Tuning a nanobody against tick LAMTOR5

The starting design is a 117-residue nanobody with no confidently predicted way of sitting on its target, the Ragulator complex protein LAMTOR5 homolog from Ixodes scapularis. All structures and outcomes here are computed, and none has been tested in the lab.

Target sequence: MEAPLVKCLDEILDSGAVGVICADKDGLALHSAGQVQLRAAGVITALASLAKQIDPSCDTTPTIHLESDSLDVYIQQKEQVSLAVYSTPKK

Starting nanobody: EVQLVESGGGLVQPGRSLTLSCAASGSIFGINRDGWYRQAPGKQRELVAAIFLYKEQYADSVKGRFTISRDNAKNSIYLQMNSLRPEDTALYYCARTDFFERAAEYWGQGTQVTVSS

Predicted structure:
């Protein structure tokens, strides 16, 4: 039953995110919502995979936080799934 | 996978301040919603404060008196409680929702806050 994943994405948007993408290990979008470009799924997955190589001795995945003047992006990979959350800067 | 350990509770006089701490173990900061809840004897557990992507949420009864914060480097969540009142007396719990685990909720064992003369 995949409904909990879909509900989680809705909850992320309700908490103030402007967009969310969930992608598999090959960069294929599993689900997306809000203001996101589907083609970003591959880039998000690649970034998460490279970030994991920074500390390969750690079982936990790092979280990537990209800050810009107009957009914040949070990327995390867990169990071959990548999640990206897009948010406006908090100012 | 995630363990949460609260500390900082105690007995204090009305009008005083306390800071509660919640240390998460086993993981580095992720995409989570973290919160503080409390339960007084004979009452339902209620949300006190929550934080997600720097957005803070507070119960009406604590707005202006309590502040939630998060230290990502220490994987820790804090609750600064100012101007404490006897009605703030409760067992305070730290909770984390992990969106990768179907919104699984992790809870600490709680820390007691007692406000009385």

Each variant is built on and compared with the template, meaning the best design so far. Mutations are always in the nanobody, whose binding loops are CDR1, CDR2 and CDR3. Numbering runs sequentially along each chain, without an antibody scheme.

1. Y54H, in CDR2, leaves predicted binding about the same. Histidine offers a smaller, more polar ring than tyrosine, but neither design docks reliably enough to compare contacts. The starting design remains the template.

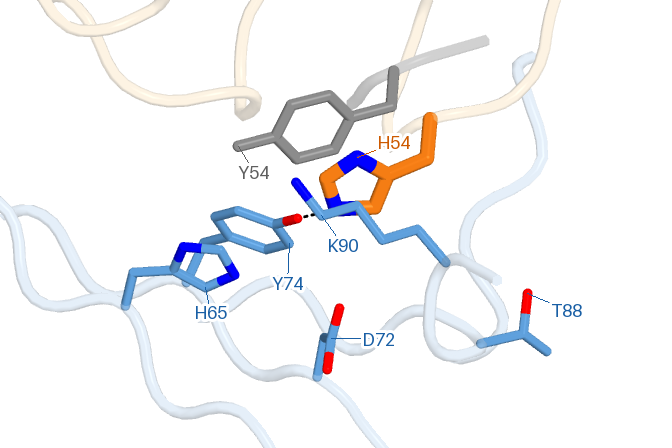
Y54H, with the old side chain in gray, the new one in orange, and target residues including Tyr74, Thr88 and Lys90 in blue. Here and below, any dashes link polar atoms that lie close in one sampled model; the text follows the consensus of the predictions, so the two can differ.

2. Y54H with E101D, in CDR3, is predicted to weaken binding. Since Y54H alone changes little, suspicion falls on the shorter acid at 101 or on the pairing, though there is no dependable pose to show why.

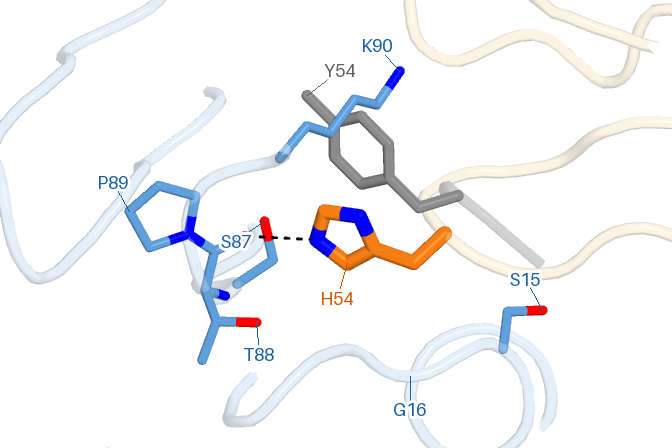
Y54H near target Ser15, Ser87 and Lys90, with the old binder laid onto the new pose.

3. Y54H with F100G underperforms in silico. Glycine removes a large hydrophobic ring from CDR3 and allows more backbone motion. Either could be costly, but the binder's placement is still uncertain.

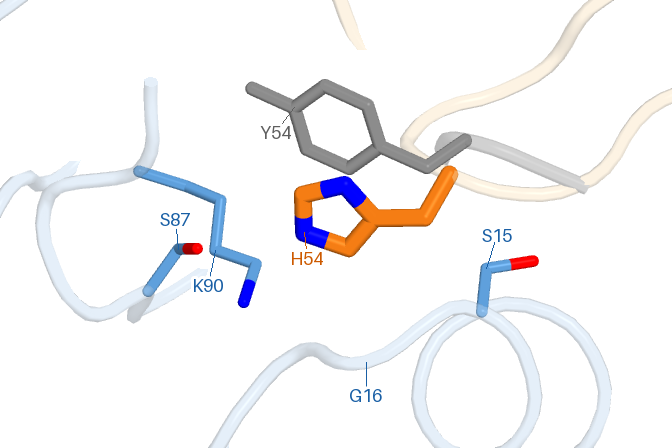
Y54H beside target Gly16, Ser87 and Lys90, with the old binder superimposed on the new pose.

4. Pairing F52L in CDR2 with F100E is computed to be unfavorable. Two aromatic rings give way to a smaller hydrophobe and an acid, and no trustworthy contacts explain the result.

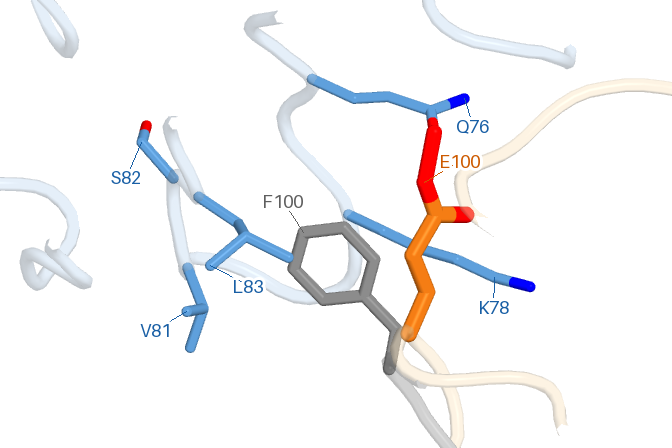
F100E with target Gln76, Lys78 and Leu83.

5. With R33A in CDR1 and F52A, predicted affinity is lower. The alanines strip away a positive charge and an aromatic surface. The pose remains unresolved, and the two effects cannot be separated.

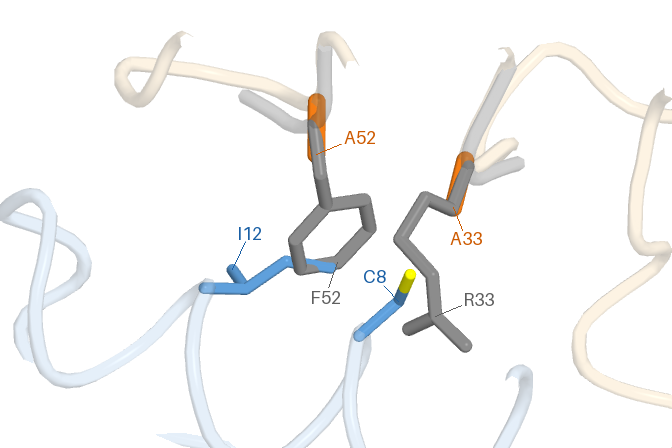
F52A and R33A with target Cys8 and Ile12, the old binder overlaid on the new pose.

6. R33A plus K55L, in CDR2, is predicted to impair binding. Two positive side chains become nonpolar, again without a settled interface to interpret.

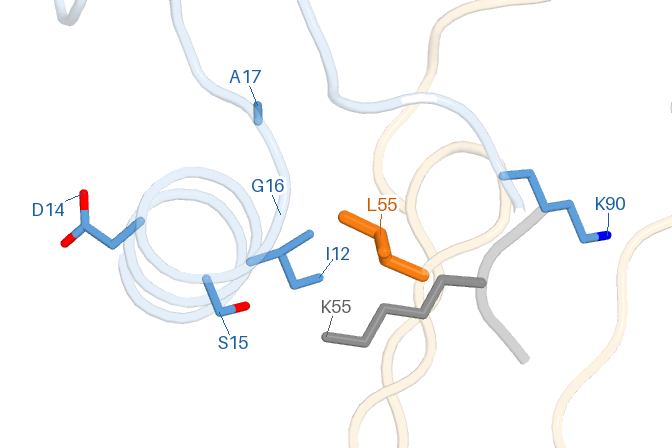
K55L near target Ser15, Gly16 and Lys90.

7. E101H and A103W together underperform in silico. CDR3 loses an acid and gains a bulky ring, but the docking is too uncertain to say which matters.

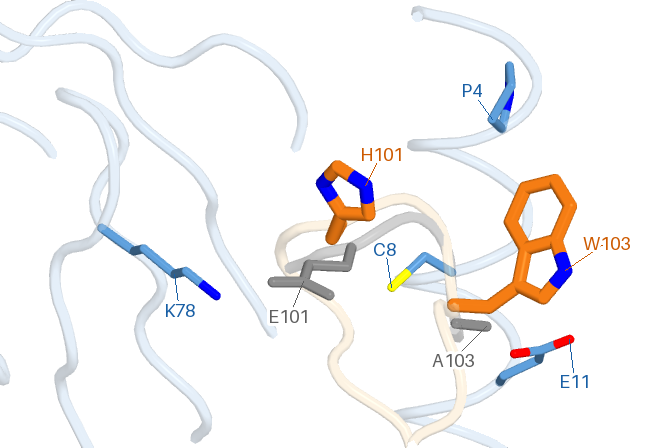
A103W and E101H with target Pro4, Cys8, Glu11 and Lys78.

8. F100M is predicted to strengthen binding, and this variant becomes the template. The nanobody now takes a defined pose, with its Met100 resting against the target's strand residues Gln76, Gln77, Lys78 and Leu83. Methionine is hydrophobic but flexible, so it may follow this surface more closely than a rigid phenyl ring can.

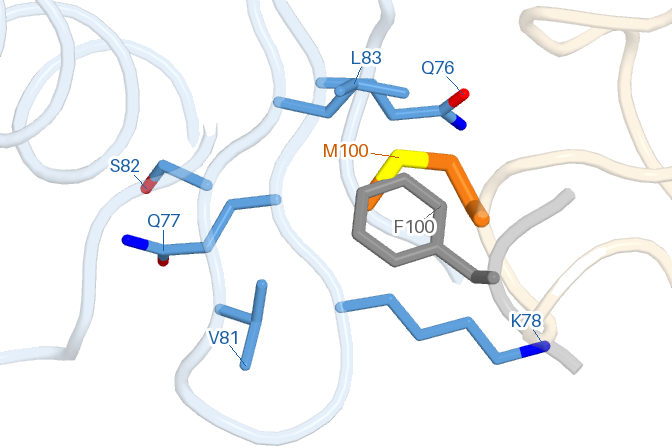
F100M with target Gln76, Gln77, Lys78 and Leu83.

9. K55H makes little difference to predicted affinity and is not kept. Like the lysine, His55 lies against target Gly16, but it exchanges a hydrogen bond to target Thr88 for bonds to Ser87 and the Gly16 backbone. Elsewhere, binder Arg102 gains a salt bridge to target Glu79, while binder Ile31 loses its backbone hydrogen bond to target Gln76. The gains and losses may cancel.

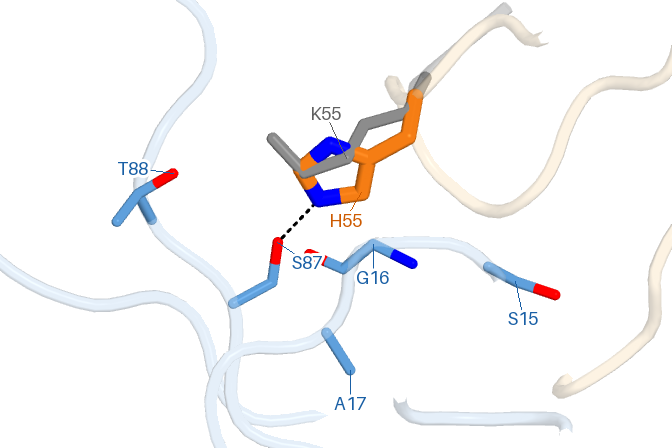
K55H beside target Gly16, Ser87 and Thr88.

10. G30Y, in CDR1, is predicted to weaken binding sharply. Gly30 only grazes target Thr63 and Gln76, yet with tyrosine there the nanobody no longer has a reliable pose. The loop may need glycine's small size or its backbone freedom.

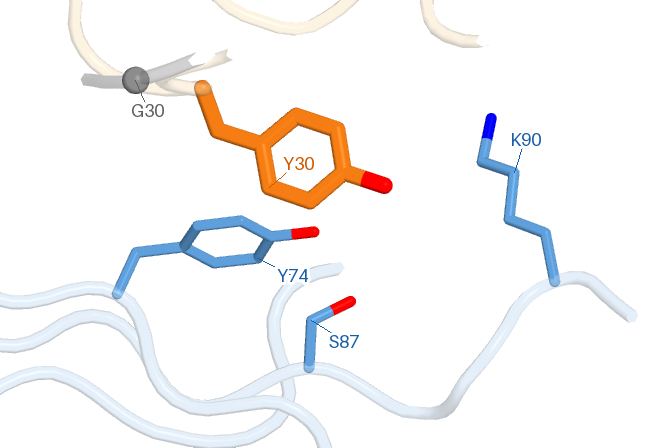
G30Y with target Tyr74, Ser87 and Lys90, the old binder laid onto the new pose.

11. K55N with M100N is computed to be unfavorable. Asn55 trades the lysine's contacts with target Gly16 and Thr88 for a hydrogen bond to Lys90, and the shorter, polar Asn100 no longer reaches target Gln77. Binder Tyr54 gains hydrogen bonds to target His65 and Glu67, but binder Ile31 loses its backbone bond to Gln76, and binder Glu101 its packing against Lys78. The new polar contacts apparently cannot offset a poorer fit on the strands.

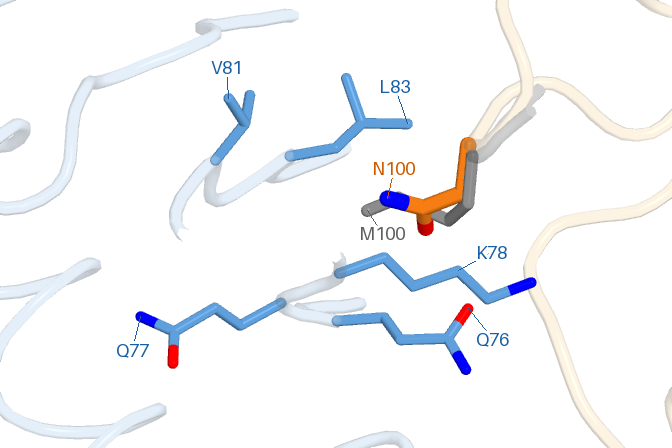
M100N with target Gln76, Gln77, Lys78 and Leu83.

12. K55N with R102F is predicted to improve binding, and both mutations enter the template. Asn55 gives up the lysine's bond to target Thr88 and only brushes Ser15, Gly16 and Ser87. Where Arg102 hardly reaches target Met1 and Cys8, Phe102 settles against Leu5 on the target's helix. Binder Arg33 also gains a salt bridge to target Glu11. The new hydrophobic contact is a plausible source of the gain, though neither mutation is tested alone.

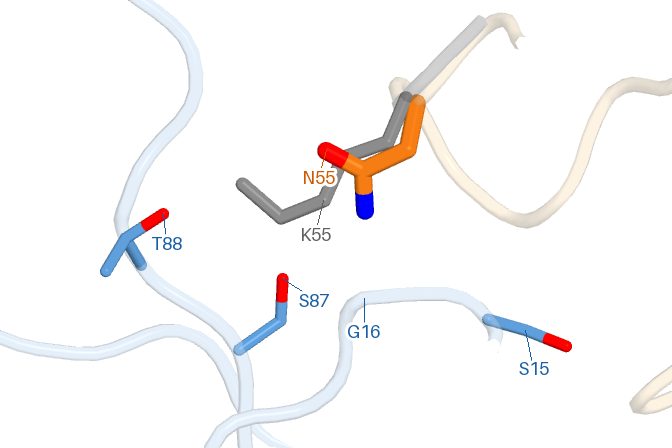
K55N near target Ser15, Gly16, Ser87 and Thr88.

13. With I31T and Y54W, predicted affinity is far lower. In CDR1, Ile31 covers target Tyr74, Gln76, Leu83 and Val85. Thr31 keeps the backbone bond to Gln76 and adds another hydrogen bond there, but packs only against Val85. Trp54 retains the contact with target Lys90 and adds bonds to Ser87 and the Thr88 backbone, while binder Ala103 leaves target Cys8. Lost hydrophobic packing is a likely cause, although the bulky tryptophan may contribute.

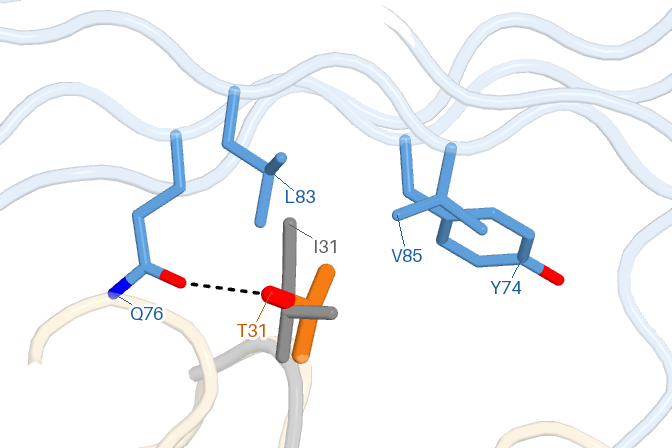
I31T with target Tyr74, Gln76, Leu83 and Val85.

14. Y54F combined with M100G underperforms in silico. Phe54 meets target Lys90 as tyrosine does, but Gly100 merely skims Gln76 and Lys78, and binder Ile31 loses its hold on Gln76 and Leu83. New contacts from binder Leu53 to target Val85 and from binder Asn55 to the target's Gly16 backbone seem too little to compensate.

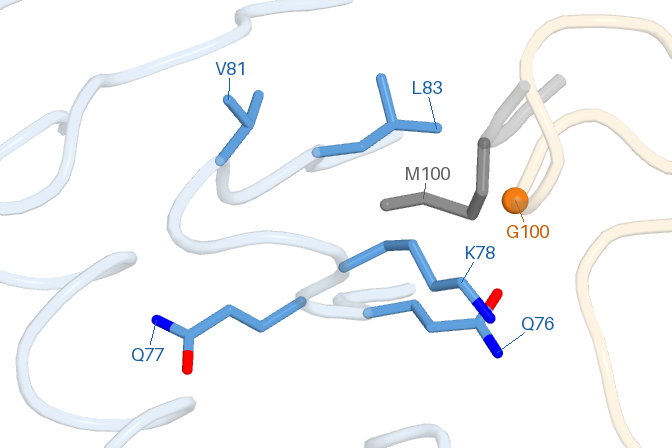
M100G with target Gln76, Gln77, Lys78 and Leu83.

15. I28T with Y54H slightly outperforms the template in silico, and both are carried forward. In CDR1, Thr28 nestles against the target's loop residue Thr60, which Ile28 scarcely reaches, while His54 keeps the contact with target Lys90. The closer fit at 28 may explain the small gain, but it is not isolated. Binder Arg33 loses its salt bridge to target Glu11, suggesting that this pairing is dispensable.

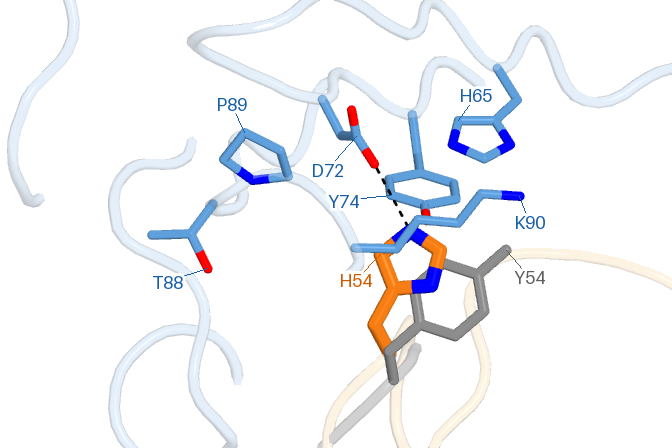
Y54H near target Tyr74, Thr88 and Lys90.

16. M100G on its own is predicted to impair binding. Methionine's packing across target Gln76, Gln77, Lys78 and Leu83 dwindles to glancing contact, and binder Ile31 loses both its packing and its backbone bond with Gln76. Binder Phe29 gains a backbone bond to target Thr63, and binder Leu53 meets target Ala17 and Ser87, without making up the difference. Met100 thus seems both to cover its own patch and to help position CDR1.

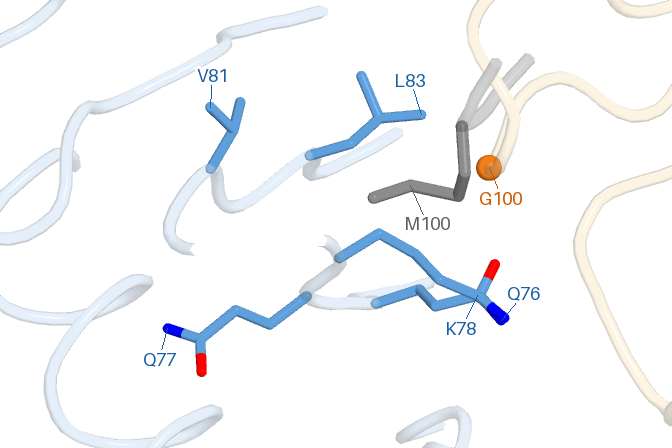
M100G beside target Gln76, Lys78, Val81 and Leu83.

17. E101D is computed to be roughly neutral, so the template keeps glutamate. Glu101 lies along target Lys78 and forms a salt bridge with it, whereas the shorter aspartate only just reaches it. Either the bridge is worth little, or a new backbone hydrogen bond from binder Phe29 to target Gln76 offsets the loss.

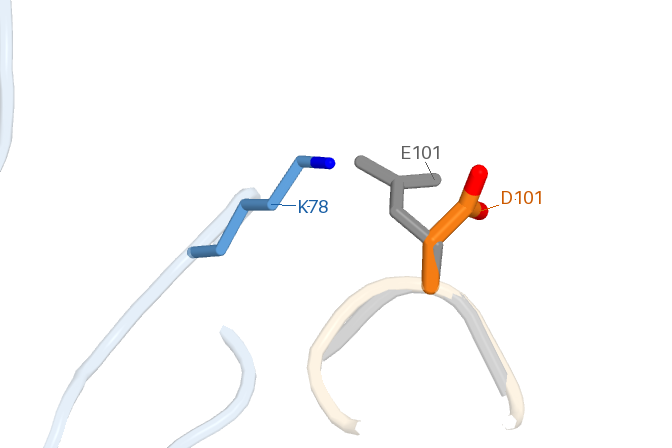
E101D with target Lys78.

18. G30D lowers predicted affinity. Asp30 packs against target Thr63 and hydrogen bonds to it, far more than glycine does there. However, binder Phe29 loses its own contact with Thr63, and binder Ile31 loses target Tyr74 and the backbone bond to Gln76. As with tyrosine, a side chain at 30 appears to disturb the surrounding loop.

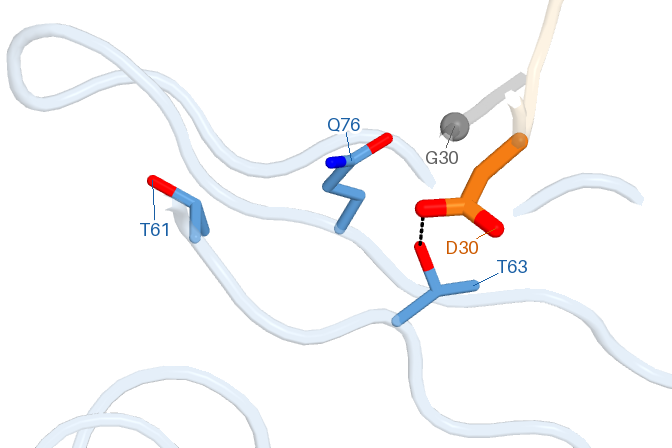
G30D with target Thr61, Thr63 and Gln76.

The best design is variant 15, which carries I28T, Y54H, K55N, F100M and R102F. It far outperforms the starting design in silico, although its interface is predicted with only moderate confidence.

Final nanobody: EVQLVESGGGLVQPGRSLTLSCAASGSTFGINRDGWYRQAPGKQRELVAAIFLHNEQYADSVKGRFTISRDNAKNSIYLQMNSLRPEDTALYYCARTDFMEFAAEYWGQGTQVTVSS

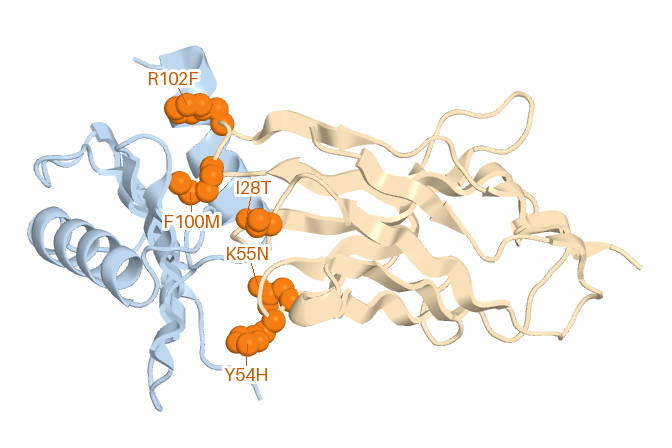
The whole final complex, with the target in pale blue, the binder in pale orange and the side chains that differ from the start as orange spheres.

For this target, the predictions favor hydrophobic coverage of two surfaces. On the strands, binder Ile31 spans target Tyr74, Gln76, Leu83 and Val85, while binder Met100 covers Gln76 through Lys78 and Leu83. The case for a long, flexible, nonpolar side chain at 100 is the clearest, since methionine beats both phenylalanine and glycine in single mutations. On the helix, binder Phe52, Phe99, Phe102 and Ala103 cover a face that includes target Leu5, Cys8 and Ile12. Support for isoleucine at 31 and an aromatic ring at 102 comes from paired mutations and is less certain.

Around these patches, the predictions allow more polar choices. Binder Thr28 suits target Thr60, either tyrosine or histidine at 54 can rest on target Lys90, and position 55 tolerates lysine or histidine, as well as asparagine alongside Phe102. In the final design, either acid at 101 serves about equally well beside target Lys78.

The predictions argue against replacing the binder's Gly30, or making positions 31 and 100 small or polar. Losing the backbone bond from Ile31 to target Gln76 is a warning sign, though one variant loses it at no net cost and another keeps it and fares badly. Above all, they disfavor adding hydrogen bonds at the expense of packing on the target's strands.